The target was a DUF3088 family protein.

Target sequence: MSDAVRADLFLLKPGFGDPAFPDDVFFDRYSALLEGVLVAFPKLASAIQVHHVDFERPRREVIRLAGENCQTLPRLVLPPGLGSHHATDEFEGRRSVAGATSIVAVLVELYDIPPPHP

Starting nanobody, numbered sequentially along the chain: EVQLVESGGGLVQPGGSLRLSCAASGRTSSIDAMGWFRQAPGKGRELVASIITDTGKRYYPDSVEGRFTISRDNAKRMVYLQMNSLRAEDTAVYYCAADDPEKGDPGFGYWGQGTQVTVSS

Predicted structure:
């Protein structure tokens, strides 16, 4: 597809259950932080495709792009040929990184948003 | 990173009580949840109790609710499991566990060595 070279950002859908905490539903605070960044900087949508993923493993959408050992979310998978020293995971020609702090660092570096206030 | 050491296991008669302790050390400031899990011979590891560090909210499966209580002492970096009204089916190795933020959302990534609890006449 013509925009297949966009970065892929995988976030947890809010309202998931976790067997280690029975009878409650949760949202992921780190995915929520990135949702807020996307709201603050809506032009990122032209460069980044967002995927909302269920809590349960296996996370097939994530595995396909980042590999079986890189299912931790939130996760940003960069287009082929694009890299950052913040994105050290690699699978089938694409670099990726997990964690809200590291993902924001990549967005500042490669996608021209202001850095987070310290 | 985080090290967890359990103590307090032993042999107890049905209807008895035990208190398990778990000492946490290392980079404990990033721990968001702690829990107790158990594994009987030939079975998978199952949740016994968990606690969220910020809210203090405690969670139990139906099999132990009302009999077991998880508690935490922040100052001492300790987590406890009070087990009352023990039954033979509570016999298992009990593990203390803590979340690992680097592994993201799989929940518990740090585990202790386990302590044996045996409930027998």
């Amino acid at each position: 597809m013509s925009d297949a070279v966009r970065a892929d950002l995988f976030l947890l859908k809010p309202g998931f259950g976790d067997p280690a905490f029975p009878d409650d539903v949760f949202f992921d605070r780190y995915s929520a932080l990135l949702e807020g960044v996307l709201v603050a900087f809506p032009k990122l949508a032209s460069a980044i495709q967002v995927h909302h993923v269920d809590f349960e493993r296996p996370r097939r959408e994530v595995i396909r792009l980042a590999g079986e050992n890189c299912q931790t979310l939130p996760r940003l998978v960069l287009p082929p040929g694009l890299g950052s020293h913040h994105a050290t995971d690699e699978f089938e020609g694409r670099r990726s990184v997990a964690g809200a702090t590291s993902i924001v660092a990549v967005l500042v570096e490669l996608y021209d948003i202001p850095p987070p206030h310290p | 990173e985080v090290q967890l050491v359990e103590s307090g296991g032993g042999l107890v008669q049905p209807g008895g009580s035990l208190r398990l302790s778990c000492a946490a050390s290392g980079r404990t400031s990033s721990i968001d949840a702690m829990g107790w899990f158990r594994q009987a011979p030939g079975k998978g590891r199952e949740l016994v109790a968990s606690i969220i560090t910020d809210t203090g909210k405690r969670y139990y499966p139906d099999s132990v609710e009302g009999r077991f209580t998880i508690s935490r002492d922040n100052a001492k970096r300790m987590v406890y499991l009070q087990m009352n009204s023990l039954r033979a089916e509570d016999t298992a190795v009990y593990y203390c566990a803590a979340d690992d933020p680097e592994k993201g959302d799989p929940g518990f990534g740090y585990w202790g060595q386990g302590t044996q609890v045996t409930v027998s006449s």

The structures and all effects on binding described here are estimates from computer modelling, and none was measured.

## Trial 1: F108Y

F108Y, in the binder's CDR3, was expected to reduce affinity sharply. In the starting design, F108 lay against A20 and F21 in a loop of the target, whereas the variant could not be placed reliably. Tyrosine adds only a hydroxyl, which may have lacked room or a hydrogen-bonding partner on this nonpolar patch. The starting sequence remained the working design.

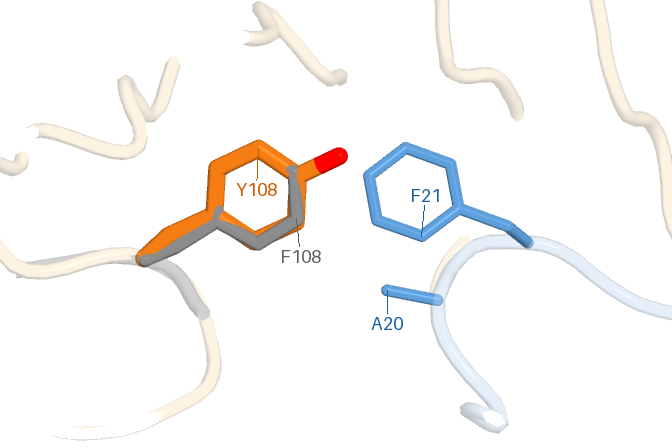
F108Y near target A20 and F21, overlaid on the earlier pose, with the old side chain gray, the new one orange and target residues blue. In every panel, a dashed line is a polar contact in that particular model; the text follows the consensus of the predictions, so the two can differ.

## Trial 2: S50I

With S50I in CDR2, the modelled interaction became much weaker. S50 had donated or accepted a hydrogen bond at the backbone of target A20 while resting against F21. Isoleucine cannot make that side-chain bond and needs more space, either of which could explain why no dependable complex emerged.

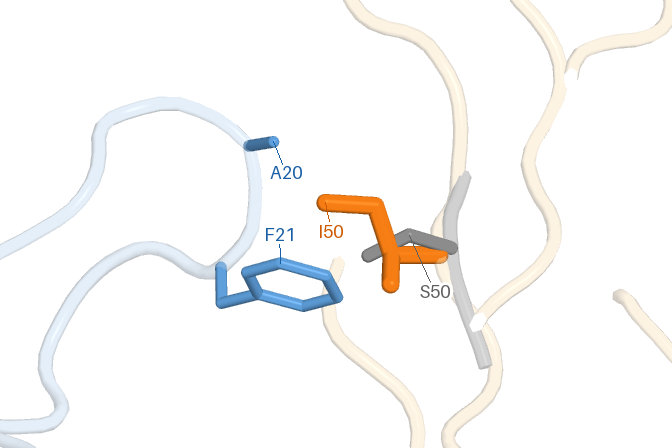
S50I overlaid on the earlier pose, beside target A20 and F21.

## Trial 3: A33V

The CDR1 mutation A33V was expected to give a far weaker binder. The methyl group of A33 had touched target F21, and with valine the binding geometry became uncertain. Both side chains are nonpolar, so size and branching were the likelier problems: the aromatic ring may have left room for little more than a methyl.

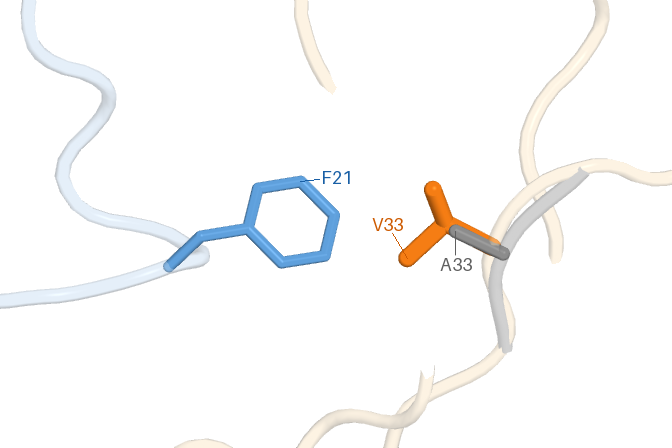
A33V and target F21, with the variant superimposed on the earlier pose.

## Trial 4: I52Y

I52Y, in CDR2, lowered the predicted affinity substantially. I52 had provided another nonpolar surface for target F21. Although aromatic rings can pair favorably, the tyrosine variant had no well-defined placement, suggesting that a long, flat ring could not stand in for the compact isoleucine.

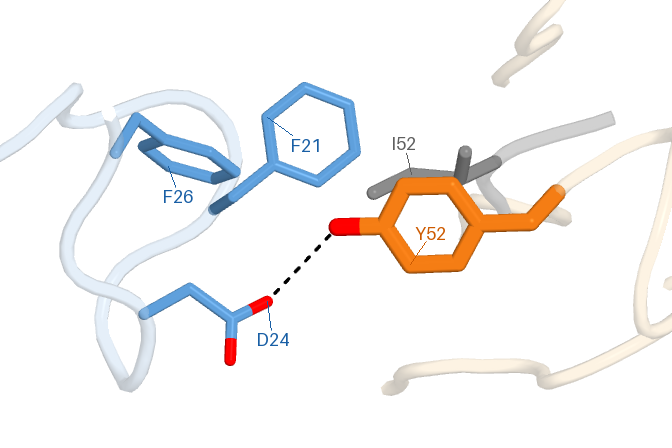
I52Y with target F21, D24 and F26.

## Trial 5: S50E + Y59S + F108W

S50E + Y59S + F108W made the modelled interaction far weaker, and no reliable arrangement was found. All the original residues had touched target F21, and binder Y59 had also lain against P22 and D24, hydrogen-bonding to the latter. The mutations put a charge beside a nonpolar ring, removed the broad face of Y59 and enlarged position 108. Any of these could have been responsible.

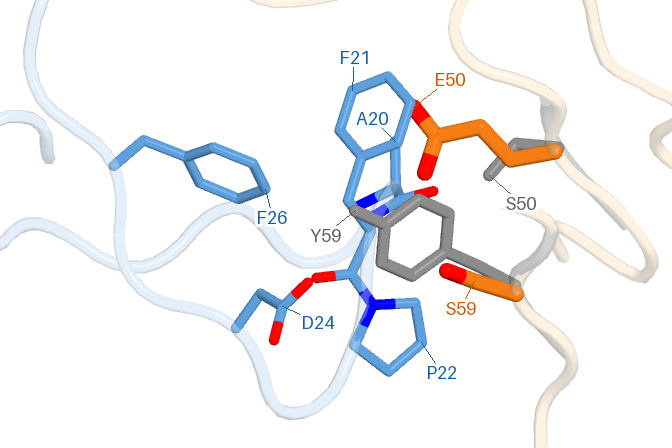
Y59S and S50E overlaid on the earlier pose, near target A20, F21, P22, D24 and F26.

## Trial 6: D32Y + Y59H + P106Q

The D32Y + Y59H + P106Q variant was expected to be a much weaker binder. Binder D32 had formed a salt bridge with R29 in a target helix, which tyrosine cannot do, and histidine at 59 would not reach as far as tyrosine toward target D24. Binder P106 had no persistent contact, though it may have stiffened CDR3. The variant's position was uncertain, and the individual effects could not be separated.

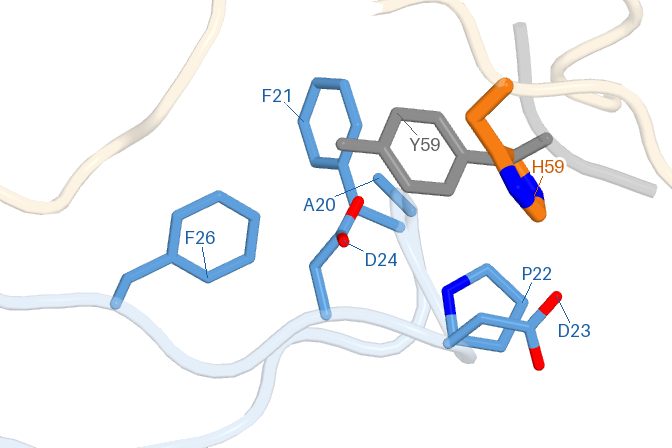
Y59H beside target A20, F21, P22, D23, D24 and F26.

## Trial 7: A33D + E102L + D105G

A large drop in affinity was expected from A33D + E102L + D105G. Binder E102 had no lasting contact, but D105 had formed salt bridges with target R57 and R59, which glycine cannot make. Aspartate at 33 also brought a charge to a site facing target F21. Either change offered a plausible, unproven reason why the variant lacked a trustworthy placement.

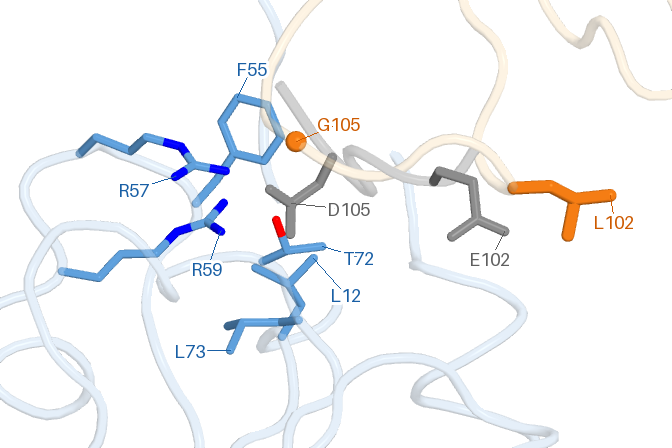
D105G and E102L superimposed on the earlier pose, with target L12, F55, R57, R59, T72 and L73.

## Trial 8: S50L + Y59F + G104A

With S50L + Y59F + G104A, the modelled interaction weakened greatly and the complex was poorly defined. The mutations removed the binder hydroxyls that had bonded to the target's A20 backbone and to D24, and added a methyl where G104 had only grazed target T72. Extra hydrophobicity apparently did not make up for the lost polar contacts, though no single mutation could be blamed from this trial.

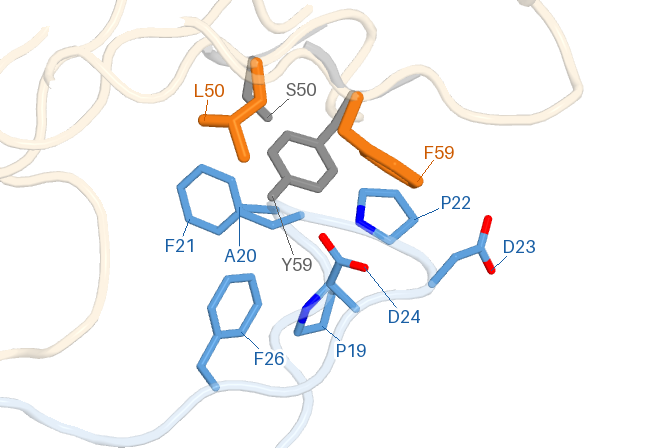
Y59F and S50L overlaid on the earlier pose, near target P19, A20, F21, P22, D23, D24 and F26.

## Trial 9: S50V

S50V was expected to produce a much weaker binder. Valine is smaller than the isoleucine and leucine already tried here, yet it too left the binding geometry unresolved. Every replacement of S50 had both added bulk and removed the hydroxyl, so the site probably needed serine's small size, its hydrogen bond to the target A20 backbone, or both.

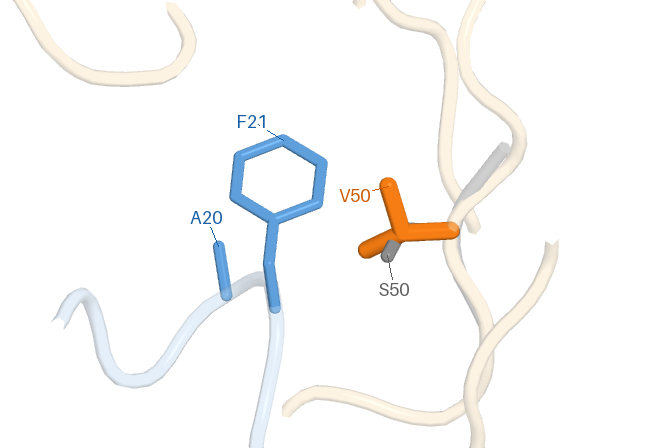
S50V superimposed on the earlier pose, with target A20 and F21.

## Trial 10: G104H

G104H, in CDR3, left the expected affinity essentially unchanged. Glycine had brushed target T72, while histidine rested against Y30 in a target helix. The position evidently had room for a ring, but the new contact brought no clear benefit, perhaps because it was offset by the loss of glycine's backbone freedom. The mutation was not kept.

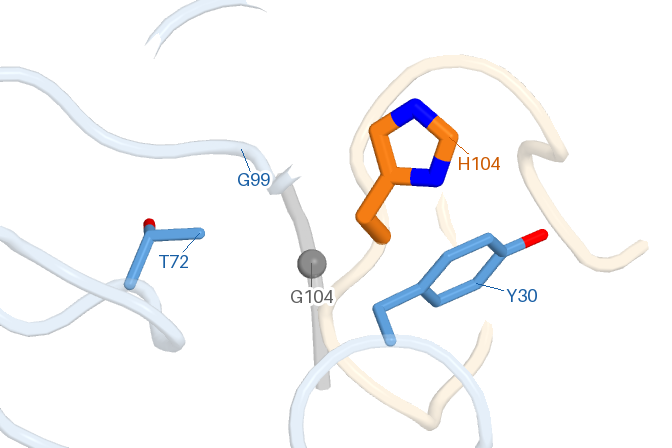
G104H with target Y30, T72 and G99.

## Trial 11: Y59V + G104L + F108M

Y59V + G104L + F108M was expected to reduce affinity severely. The aromatic binder residues Y59 and F108 had both touched target F21, and their aliphatic replacements gave no convincing complex. Valine also could not hydrogen-bond to target D24. Since position 104 had tolerated histidine, the lost rings were the more likely cause, although leucine was not tested alone.

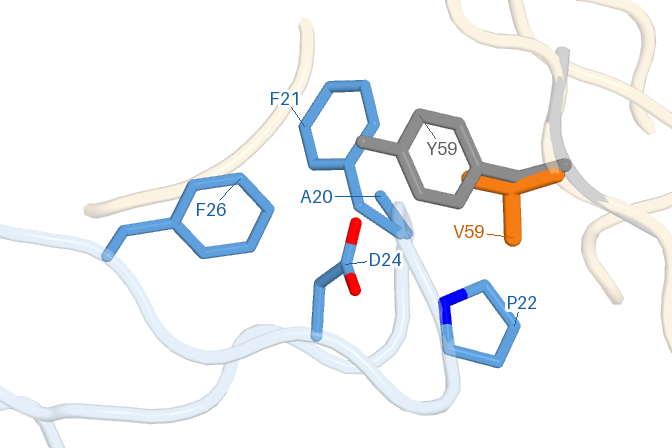
Y59V overlaid on the earlier pose, beside target A20, F21, P22, D24 and F26.

## Trial 12: D54S + Y59N + D105E

The modelled interaction was much weaker with D54S + Y59N + D105E, and the binder's placement became unreliable. Binder D54 had no regular target contact. Glutamate at 105 kept the charge that had paired with target R57 and R59 but lengthened the side chain, while asparagine at 59 kept polarity but lost the ring lying on target F21 and P22. Whether D105E alone would be tolerated remained unknown.

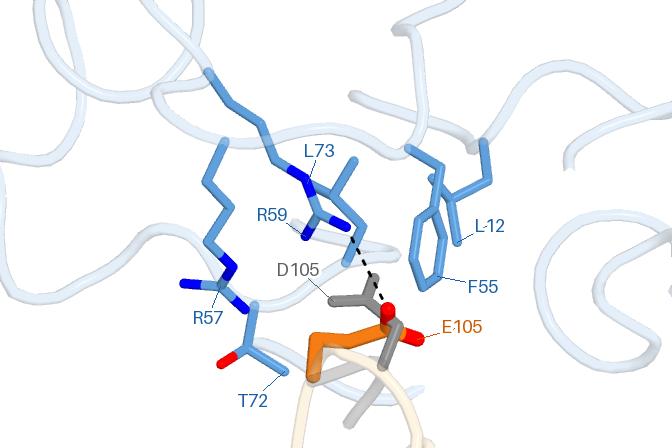
D105E among target L12, F55, R57, R59, T72 and L73.

## Trial 13: Y59F

Y59F on its own was expected to make a far weaker binder. Phenylalanine retained the ring that had covered target F21 and P22, yet the variant could not be positioned with confidence. The only difference was the hydroxyl, which pointed to the hydrogen bond with target D24 as important. Losing or displacing that bond could also have contributed to every earlier result involving binder position 59.

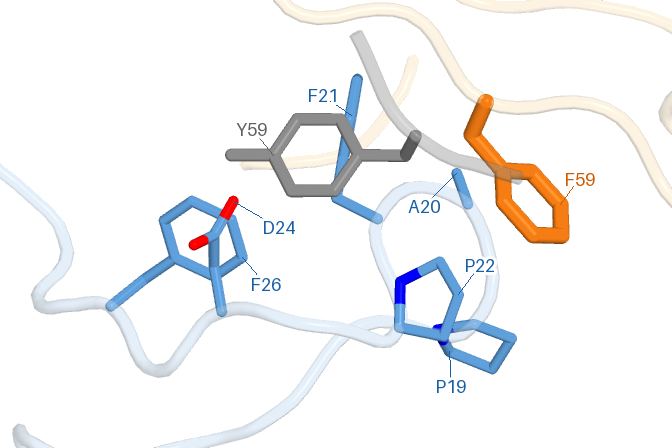
Y59F with target P19, A20, F21, P22, D24 and F26.

## Trial 14: A33P

A33P was expected to reduce affinity, though less drastically than A33V. The contact between A33 and target F21 again gave way to an uncertain complex. Proline is larger than alanine and constrains the backbone, so this result, like those with valine and aspartate, fitted a site suited to a very small side chain.

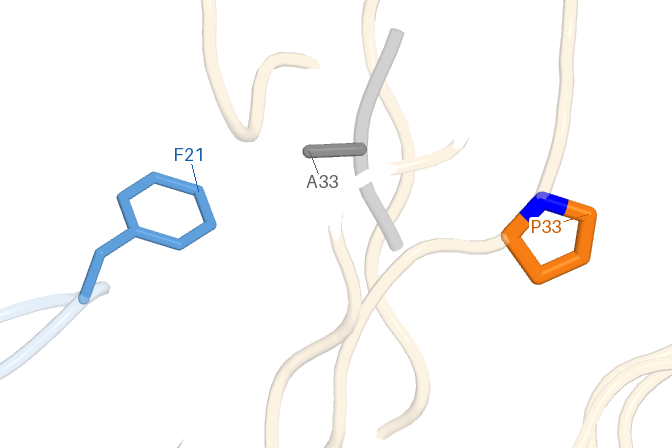
A33P superimposed on the earlier pose, next to target F21.

## Trial 15: D32N

D32N, in CDR1, was expected to enhance affinity. The salt bridge from D32 to target R29 became a hydrogen bond, and N32 also rested against that arginine. A neutral amide costs less to strip of water than a carboxylate, which may have outweighed the lost charge attraction. This variant became the working design.

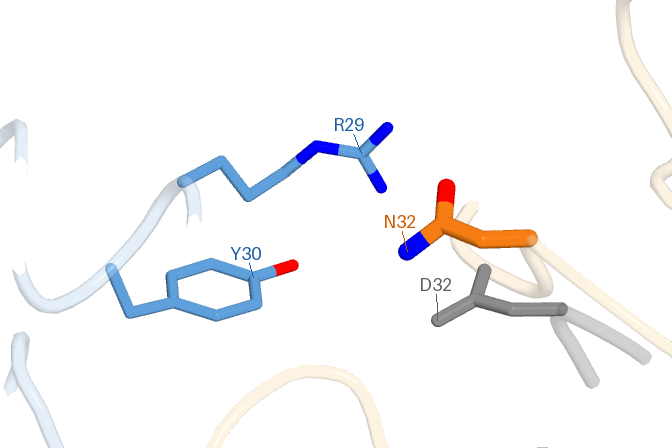
D32N beside target R29 and Y30.

## Trial 16: D99N + K103R + G107S

Adding D99N + K103R + G107S, all in CDR3, made the modelled interaction much stronger. Binder G107 had made no persistent contact, but S107 lay against target F55 and hydrogen-bonded to R57. Position 103 stayed peripheral, with lysine skimming target T72 and A98 and arginine skimming A98 and G99. Neither D99 nor N99 of the binder engaged the target steadily.

Elsewhere, binder E102 gained a backbone-to-backbone hydrogen bond with target A100, while N32 no longer rested against R29. CDR3 may therefore have settled into a better fit as a whole, and the gain could not be assigned to one mutation. All three were carried into the working design.

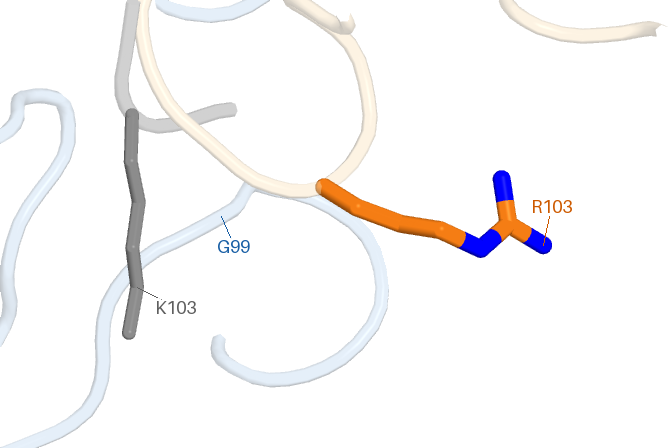
K103R near target G99, with the old binder overlaid on the new pose.

## Trial 17: R103Y + P106G + S107D

R103Y + P106G + S107D was expected to give a much weaker binder than the working design. Binder P106 had been seated against target L12 and D28, whereas glycine only brushed D18 and F55. D107 formed a salt bridge with target R57 but lacked serine's contact with F55. Y103 stayed marginal, near target T72, A98 and G99, and binder E102 lost its contact with Y30. A more flexible, less closely fitted CDR3 may have cost more than the salt bridge returned, though the mutations were not separated.

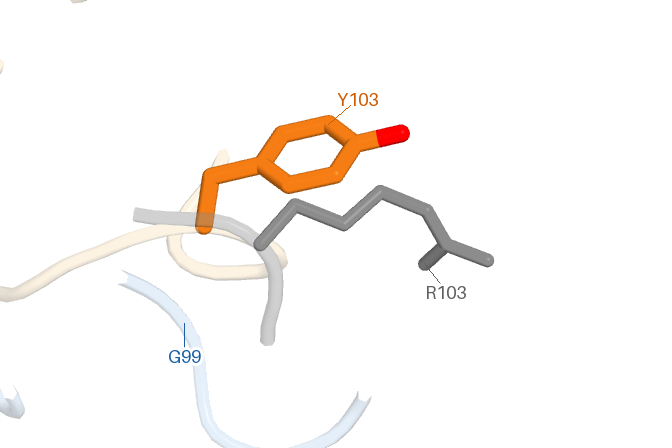
R103Y near target G99.

## What the predictions favored

The best design overall came from trial 16. It carried D32N + D99N + K103R + G107S, had a confidently modelled interface and was expected to be a much stronger binder than the starting nanobody.

Final sequence: EVQLVESGGGLVQPGGSLRLSCAASGRTSSINAMGWFRQAPGKGRELVASIITDTGKRYYPDSVEGRFTISRDNAKRMVYLQMNSLRAEDTAVYYCAANDPERGDPSFGYWGQGTQVTVSS

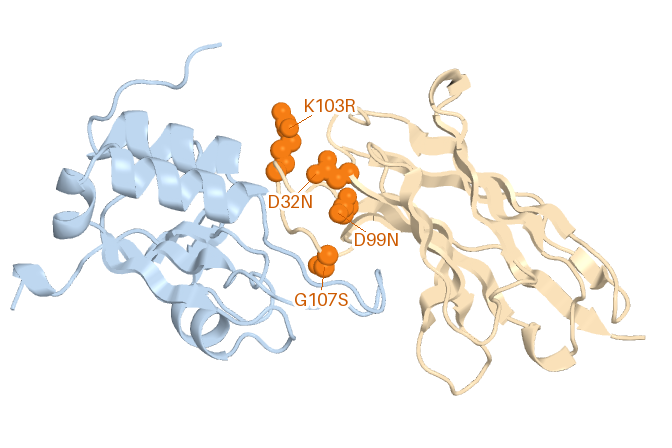
The final complex, with the target pale blue, the binder pale orange and the side chains that differ from the start as orange spheres.

The predictions favored a close fit around the target loop from A20 to D24, centered on F21. On the binder, this meant a tiny side chain at 33, a small hydroxyl at 50, a compact aliphatic group at 52, tyrosine at 59 and phenylalanine at 108. Framework L47 against target A20 and P22, and the salt bridge from binder K57 to target D24, completed this patch but were never varied.

CDR3 supplied the rest of the interface. Binder D105 paired its negative charge with target R57 and R59, and also touched T72 and hydrogen-bonded to the L73 backbone. The binder's P106 lay on target L12 and D28, its S107 met F55 and R57, and its P101 and E102 covered Y30, with E102 also bonding to A100 and T101. Support for these CDR3 choices came from contacts and combined mutations, so their individual value was less certain.

The predictions also favored neutral asparagine over aspartate at binder position 32, although it was not among the final interface's main contacts. They argued against adding bulk around target F21, removing the hydroxyls of binder S50 and Y59, and assuming that a salt bridge would improve on a well-fitted neutral contact.